Designing a nanobody against the molybdopterin synthase sulfur carrier subunit

The target, molybdopterin synthase sulfur carrier subunit: MGGRSICISPKLPYTPRLADPSPTITKFQCNVSISVNTVFFALYRDLVGESTLAVDLPVGATVADLVEELRGRGAPFDSLPTDPAVAVNQTYAMLDERLGTGDEVAFIPPVAGG

The starting nanobody, numbered sequentially along its chain: QVQLQESGGGLVQPGGSLRLSCAASGSIEGFDFAGWYRQDPGKGRELVALISDDGRGFYAGSVKGRFTISRDNAKNTVYLEMSSLKPEDTAVYYCNAEETRSIYTSLNFWGQGTQVTVSS

Structure prediction before any mutation:
Amino acid sequence: MGGRSICISPKLPYTPRLADPSPTITKFQCNVSISVNTVFFALYRDLVGESTLAVDLPVGATVADLVEELRGRGAPFDSLPTDPAVAVNQTYAMLDERLGTGDEVAFIPPVAGG
Amino acid sequence: QVQLQESGGGLVQPGGSLRLSCAASGSIEGFDFAGWYRQDPGKGRELVALISDDGRGFYAGSVKGRFTISRDNAKNTVYLEMSSLKPEDTAVYYCNAEETRSIYTSLNFWGQGTQVTVSS
């Protein structure tokens, strides 16, 4: 359940000399979750039946948390390995790497078979 | 049966550049992935870069920003352009390609390897 809250922050009492901003409350979008774009290639694409999928995760989530979220959806995702090879924004990443909104996480099968 | 042949290796000074080529004996349009691995004597092969069938490149962190992988389907060739080379890039570089046959099987093809030596 991804939610967004609107936060209100007070303006500083002094503002730029040329023009004071309006004395209105400035709304900020406070994200309590992140949204990552997963990409599945080759065997993983065939296994999960999709090439791309958007996934919402809590702020602070790691690659490992993404894998657990996907596997927790049940079939066909529960057939994903617990420690897949992944790339975040086209660079191979460890399971403990933290994710942010807009990150692309590619699930890449191992290519060194025998 | 596809055969892969690497070329373009050699001796280069630190900071230099090389372009590796991997020529396939047949069409590479059927490969889900092609890529480059490297190996020091007595160690396992390390992934360097991978390119998907839609042309997206993926890189080990140690080479990101210095190496660029590409493919030319018309020439059945995969390239690795290496720049800002460092002595730690010294290795035998192997081309690999993967063709997925079904959800249960894939075929992996390996080249013979080409030596890259970065030394003053």

All structures and changes in binding described here are computed predictions, and none is a measurement.

1. Problem: Does the R56A, Y59N mutant lose affinity for the target? Solution: Yes, predicted affinity falls sharply, and the starting design remains the parent. In the parent's CDR2, R56 forms a salt bridge with target E104, while Y59 makes backbone-to-backbone hydrogen bonds with target Q90 and Y92. The mutant cannot be placed reliably on the target. Alanine cannot keep the salt bridge, and asparagine may unsettle the paired backbone, but either mutation could be responsible.

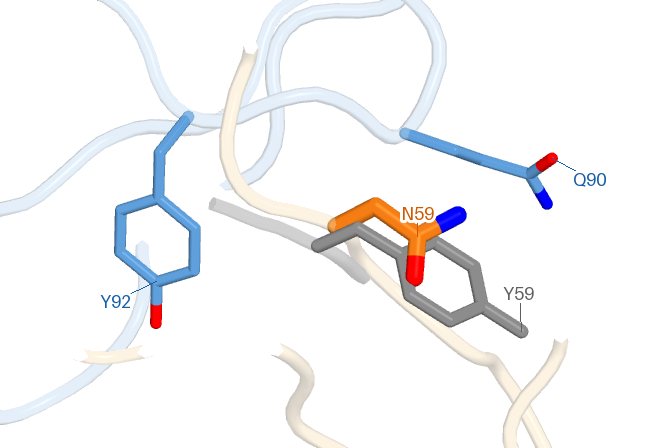
Y59N is shown by target Q90 and Y92, with the old side chain gray, the new one orange and the target's residues blue. Throughout, dashed lines are the polar contacts of just the one model drawn; the text follows the consensus of the predictions, so the two can differ.

2. Problem: How would S52W change the binder's engagement with the target? Solution: It greatly weakens predicted engagement and is dropped. The small S52 of CDR2 rests against target F41. With tryptophan there, no dependable binding arrangement emerges, which suggests that the space beside F41 is too tight for a double ring.

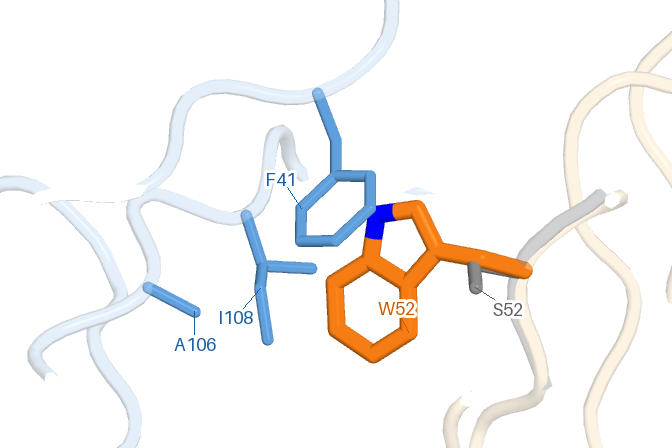
S52W is shown near target F41, A106 and I108, with the mutant laid onto the parent's pose.

3. Problem: What is the expected binding outcome of D54E? Solution: Probably unchanged binding, so the parent stays. D54 in CDR2 only grazes target F41, whereas glutamate, one carbon longer, reaches target R45 and forms a salt bridge. The new attraction may do little more than repay the cost of drawing two charges away from water.

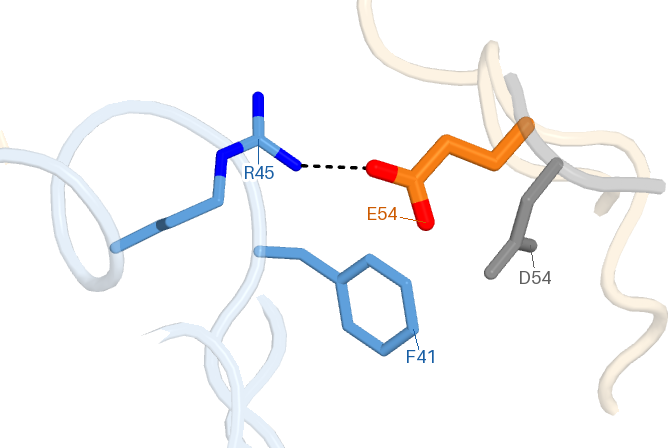
D54E is shown with target F41 and R45.

4. Problem: In which direction does F33I push binding? Solution: Downward in the prediction, and F33 is kept. This CDR1 ring lies against target F41, I108 and P109, a hydrophobic patch. The mutant's placement is uncertain, so its contacts cannot be read. Isoleucine is also hydrophobic, so the size or flat shape of the ring probably matters too.

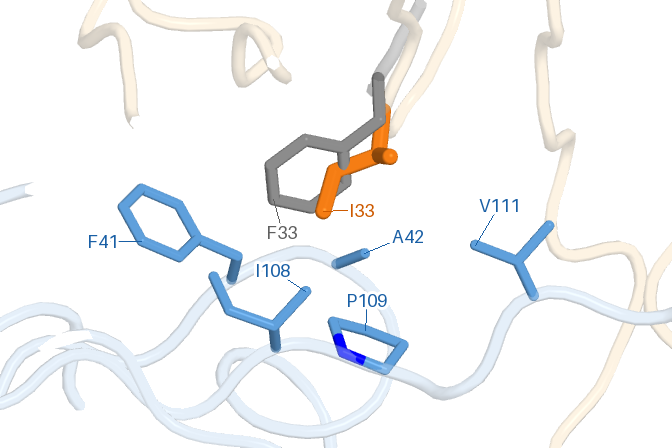
F33I is shown among target F41, A42, I108, P109 and V111.

5. Problem: Which word describes the binding consequence of F33Q? Solution: Decline, and the predicted drop is large, so the parent stands. Glutamine substitutes a polar amide for the ring that meets target F41, I108 and P109, and the mutant has no trustworthy pose. These nonpolar side chains would probably offer an amide little in exchange for its hydrogen bonds to water.

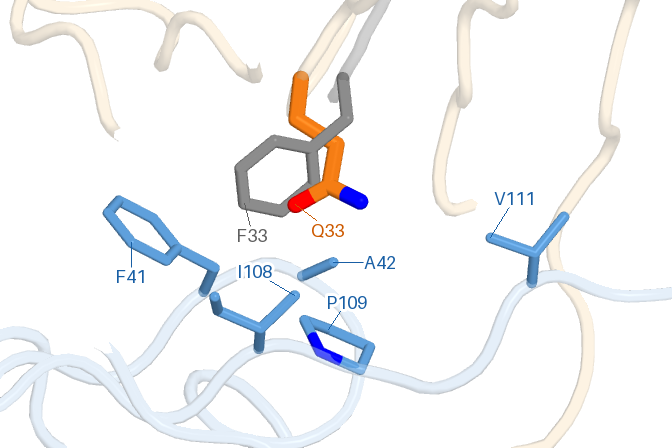
F33Q is shown among target F41, A42, I108, P109 and V111.

6. Problem: Does the F58L mutant lose affinity for the target? Solution: Yes, predicted affinity is lost, and F58 stays. From CDR2, its ring spans target F41, A87, Q90, Y92, A106 and I108. Where the leucine mutant sits is unclear, but a smaller, branched side chain plausibly cannot cover so broad a surface.

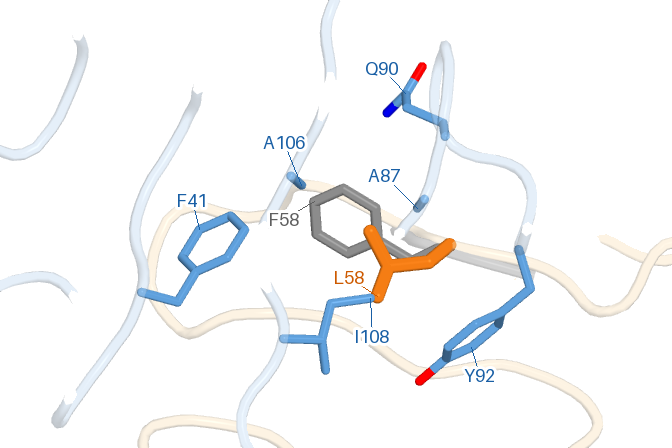
F58L is shown with target F41, A87, Q90, Y92, A106 and I108.

7. Problem: How would F33Y together with N108I change engagement with the target? Solution: The pair greatly weakens modelled engagement, and neither mutation is kept. In the parent, F33 meets target F41, I108 and P109, while N108 in CDR3 brushes target V111 and A112. The mutant yields no reliable complex. Tyrosine's hydroxyl may suit the hydrophobic patch poorly, but its effect cannot be separated from that of N108I.

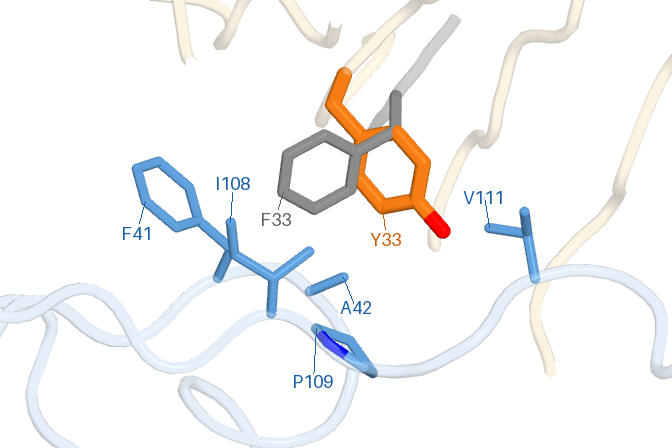
F33Y is shown among target F41, A42, I108, P109 and V111.

8. Problem: What is the expected binding outcome of Y104T with N108H? Solution: Probably much improved binding, and this mutant becomes the parent. In CDR3, Y104 has no lasting contact, while T104 lightly touches target P110. Binder N108 only skims target V111 and A112, whereas H108 settles against A112. Framework Y37 also gains a hydrogen bond to the backbone of target A112. The pair may seat the target's C-terminal tail better, though neither mutation can claim the credit alone.

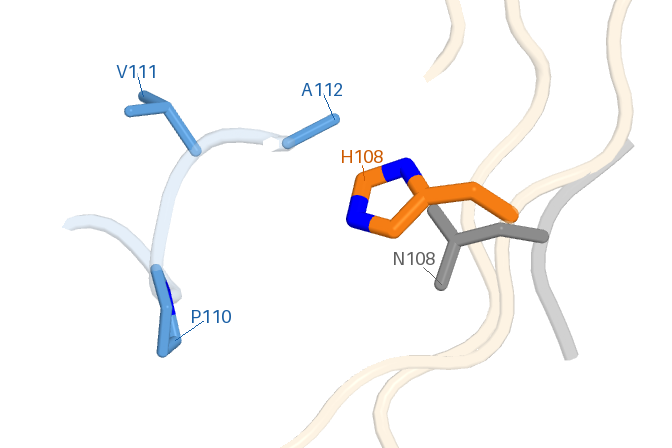
N108H is shown by target P110, V111 and A112, with the old binder laid onto the new pose.

9. Problem: In which direction does T100E push binding? Solution: Upward, as computed, and the mutation is carried forward. T100 in CDR3 already leans on target L43. Glutamate keeps that contact and adds a hydrogen bond to the L43 backbone, while binder L50 and E98 come to rest on target P109. A carboxylate is a good partner for a backbone NH, so the gain may come from that bond, the added packing, or both.

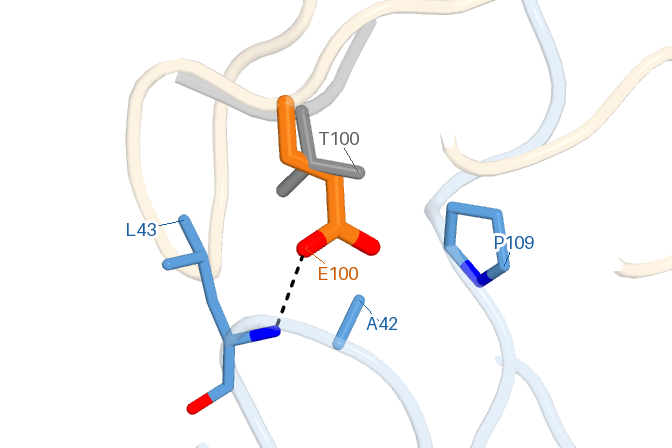
T100E is shown with target A42, L43 and P109.

10. Problem: Which word sums up the binding consequence of I103L? Solution: Improvement, in the prediction, and L103 joins the parent. I103 in CDR3 contacts target L43, Y44, L47 and P81. Leucine keeps L43, Y44 and P81 but gives up target L47, so extra contacts do not explain the gain. Its branch lies farther from the backbone, which may fit this hydrophobic surface more comfortably.

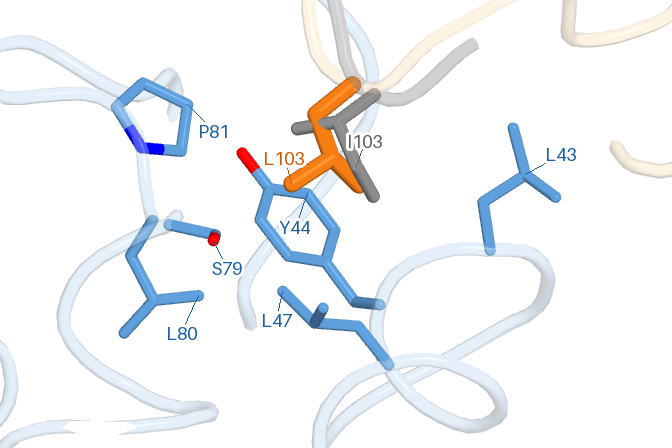
I103L is shown among target L43, Y44, L47, S79, L80 and P81.

11. Problem: Does the L103A, T104S mutant lose affinity for the target? Solution: Yes, the predicted loss is large, and the parent is retained. Binder L103 lies against target L43, Y44 and P81, but alanine scarcely reaches L43. Binder T104 rests on target P81 in this parent, whereas serine finds no steady partner. In the framework, Y37 loses its hydrogen bond and packing with target A112, and L47 loses target V111. Trimming both side chains seems to loosen the interface well beyond CDR3.

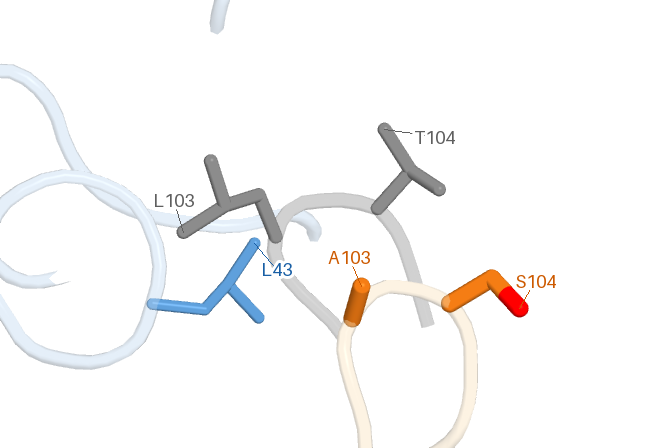
L103A and T104S are shown by target L43, with the old binder laid onto the new pose.

12. Problem: How would R56M with E100S change the binder's engagement? Solution: Predicted engagement is about the same, and the pair is not adopted. Binder M56 keeps arginine's packing against target F41 but lacks the salt bridge to target E104. Binder S100 stays against target L43 without the backbone hydrogen bond. Meanwhile, binder F33 gains target I108 and binder L50 loses target P109. Neither polar link appears indispensable here, although the two mutations could have offsetting effects.

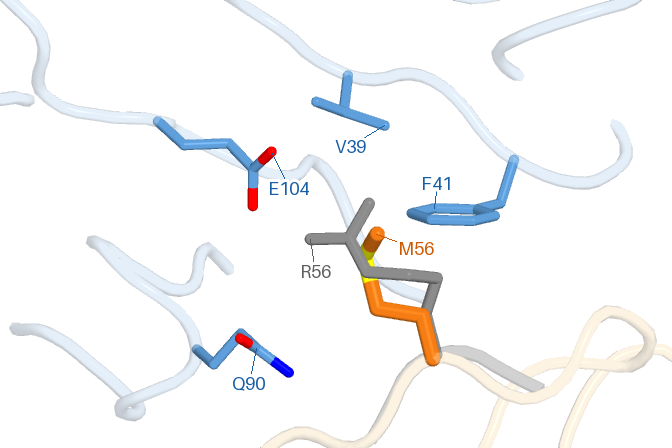
R56M is shown with target V39, F41, Q90 and E104.

13. Problem: What is the expected binding outcome of D54K? Solution: Probably unchanged binding, and D54 remains. A faint contact with target F41 gives way to a faint one with target R45. Since both glutamate and lysine fare about as well as aspartate, charge at this CDR2 position seems to count for little.

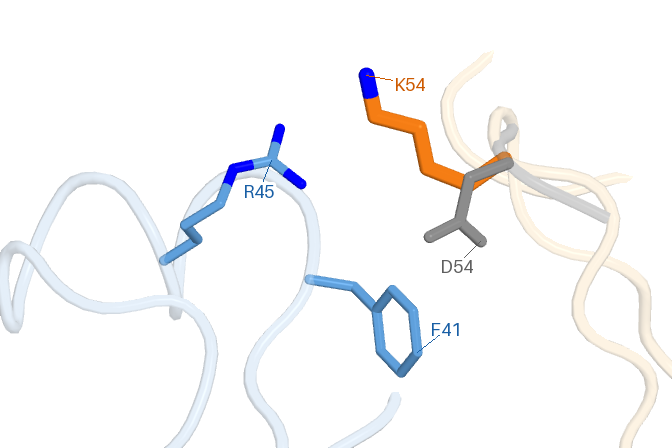
D54K is shown with target F41 and R45.

14. Problem: In which direction does D53Y push binding? Solution: Nowhere; predicted binding stays put, as does the parent. Neither aspartate nor tyrosine at this CDR2 position holds a persistent contact with the target. The aromatic ring presumably adds nothing because it has no surface to lie against.

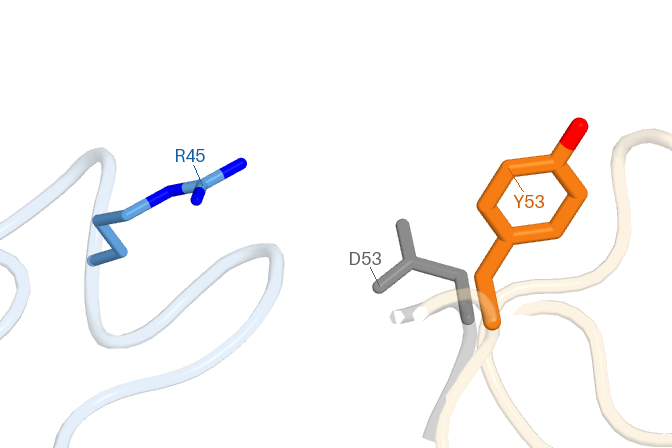
D53Y is shown with target R45.

15. Problem: What is the binding consequence of T104D? Solution: Decline, as modelled, so T104 is kept. The binder's threonine sits against target P81, while aspartate makes no stable contact. Threonine's methyl group probably suits the nonpolar proline ring better than a charged group does, which also fits serine's loss of this contact in the L103A, T104S mutant.

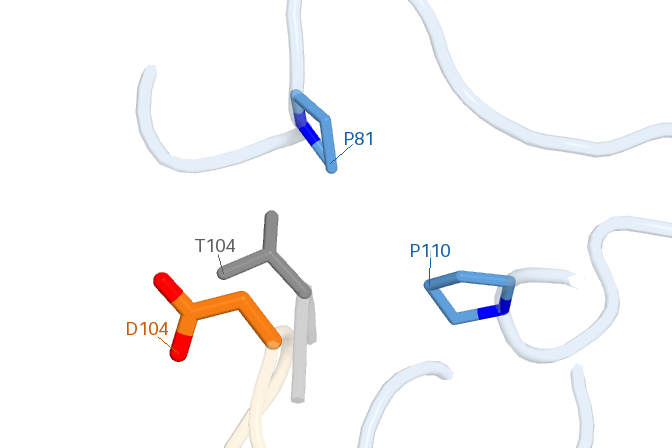
T104D is shown with target P81 and P110.

16. Problem: Does the F58V mutant lose affinity for the target? Solution: Yes, computed affinity falls, and the mutation is discarded. In this parent, F58 covers target F41, A87, Q90, A106 and I108. Valine holds A87 and I108 and picks up target Y92, but loses the rest, and binder L50 parts from target P109. As with leucine, a smaller aliphatic side chain appears unable to replace the ring.

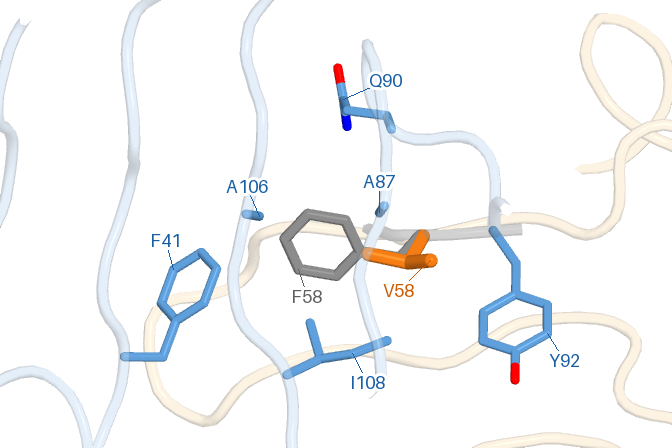
F58V is shown with target F41, A87, Q90, Y92, A106 and I108.

17. Problem: How would H108M change the binder's engagement with the target? Solution: It greatly weakens predicted engagement, and H108 stays. Both histidine and methionine lie against target A112, and binder E100 even gains a contact with target P109. The contacts do not explain this loss.

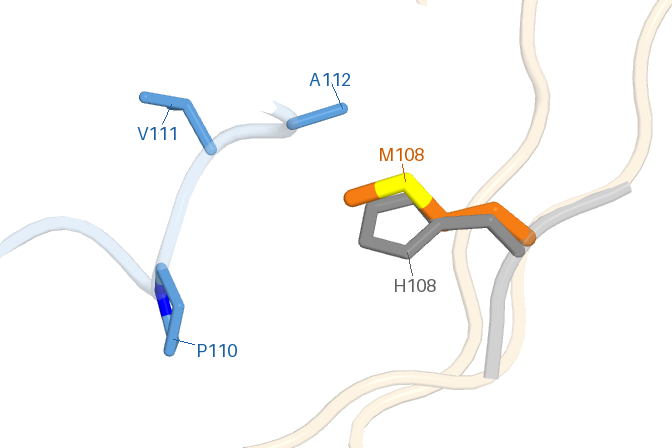
H108M is shown with target P110, V111 and A112.

18. Problem: What is the expected binding outcome of E98M? Solution: Probably unchanged binding, so the parent keeps E98. Either side chain at this CDR3 position rests on target P109, suggesting that the carbon chain matters more than the charge. Elsewhere, binder E100 gains target P109, while binder L47 and L50 lose target V111 and P109 respectively, with little net effect.

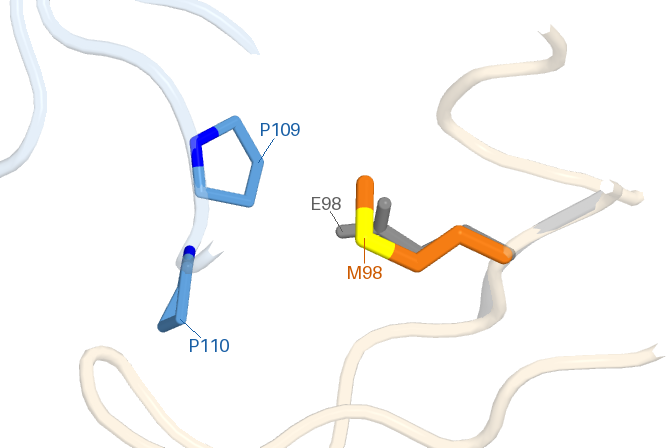
E98M is shown with target P109 and P110.

The best design overall carries T100E, I103L, Y104T and N108H, all in CDR3. It is predicted to bind far better than the starting nanobody, and its interface is modelled with confidence.

Its sequence: QVQLQESGGGLVQPGGSLRLSCAASGSIEGFDFAGWYRQDPGKGRELVALISDDGRGFYAGSVKGRFTISRDNAKNTVYLEMSSLKPEDTAVYYCNAEEERSLTTSLHFWGQGTQVTVSS

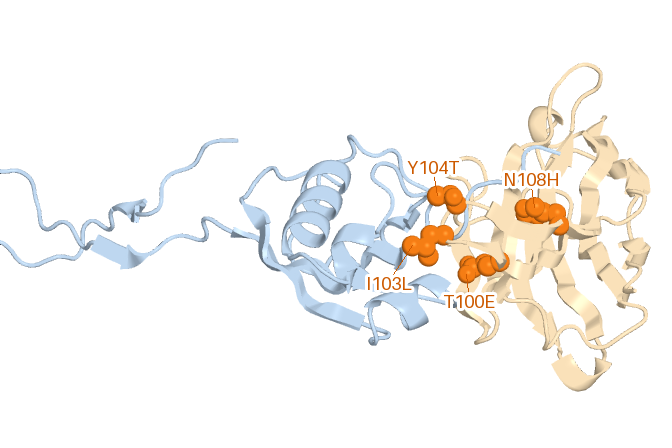
The whole final complex is shown with the target pale blue, the binder pale orange and the side chains that differ from the start as orange spheres.

What does this target want from a binder? The predictions favor phenylalanine at binder positions 33 and 58, against the largely hydrophobic surface around target F41, I108 and P109, with a small residue such as serine at binder position 52. They also favor designs in which the backbone of binder G57 and Y59 hydrogen bonds to the target loop bearing Q90 and Y92.

In CDR3, the predictions favor leucine at 103 against target L43, Y44 and P81, and threonine at 104 beside target P81. Glutamate at 100, reaching the backbone of target L43, is preferred to threonine, although serine is tolerated alongside R56M. Histidine is favored at binder position 108, where it joins framework Y37, L47 and W110 around target V111 and A112.

The predictions argue against smaller aliphatic residues at binder positions 33 and 58, glutamine at 33, tryptophan at 52, aspartate at 104 and methionine at 108. They also disfavor the pairs R56A with Y59N, F33Y with N108I, and L103A with T104S. The mutations tried at binder positions 53, 54 and 98 make little difference, even when one adds a salt bridge. On the whole, predicted binding appears to depend more on well-fitted side chains at the target's hydrophobic patches than on pairing charges.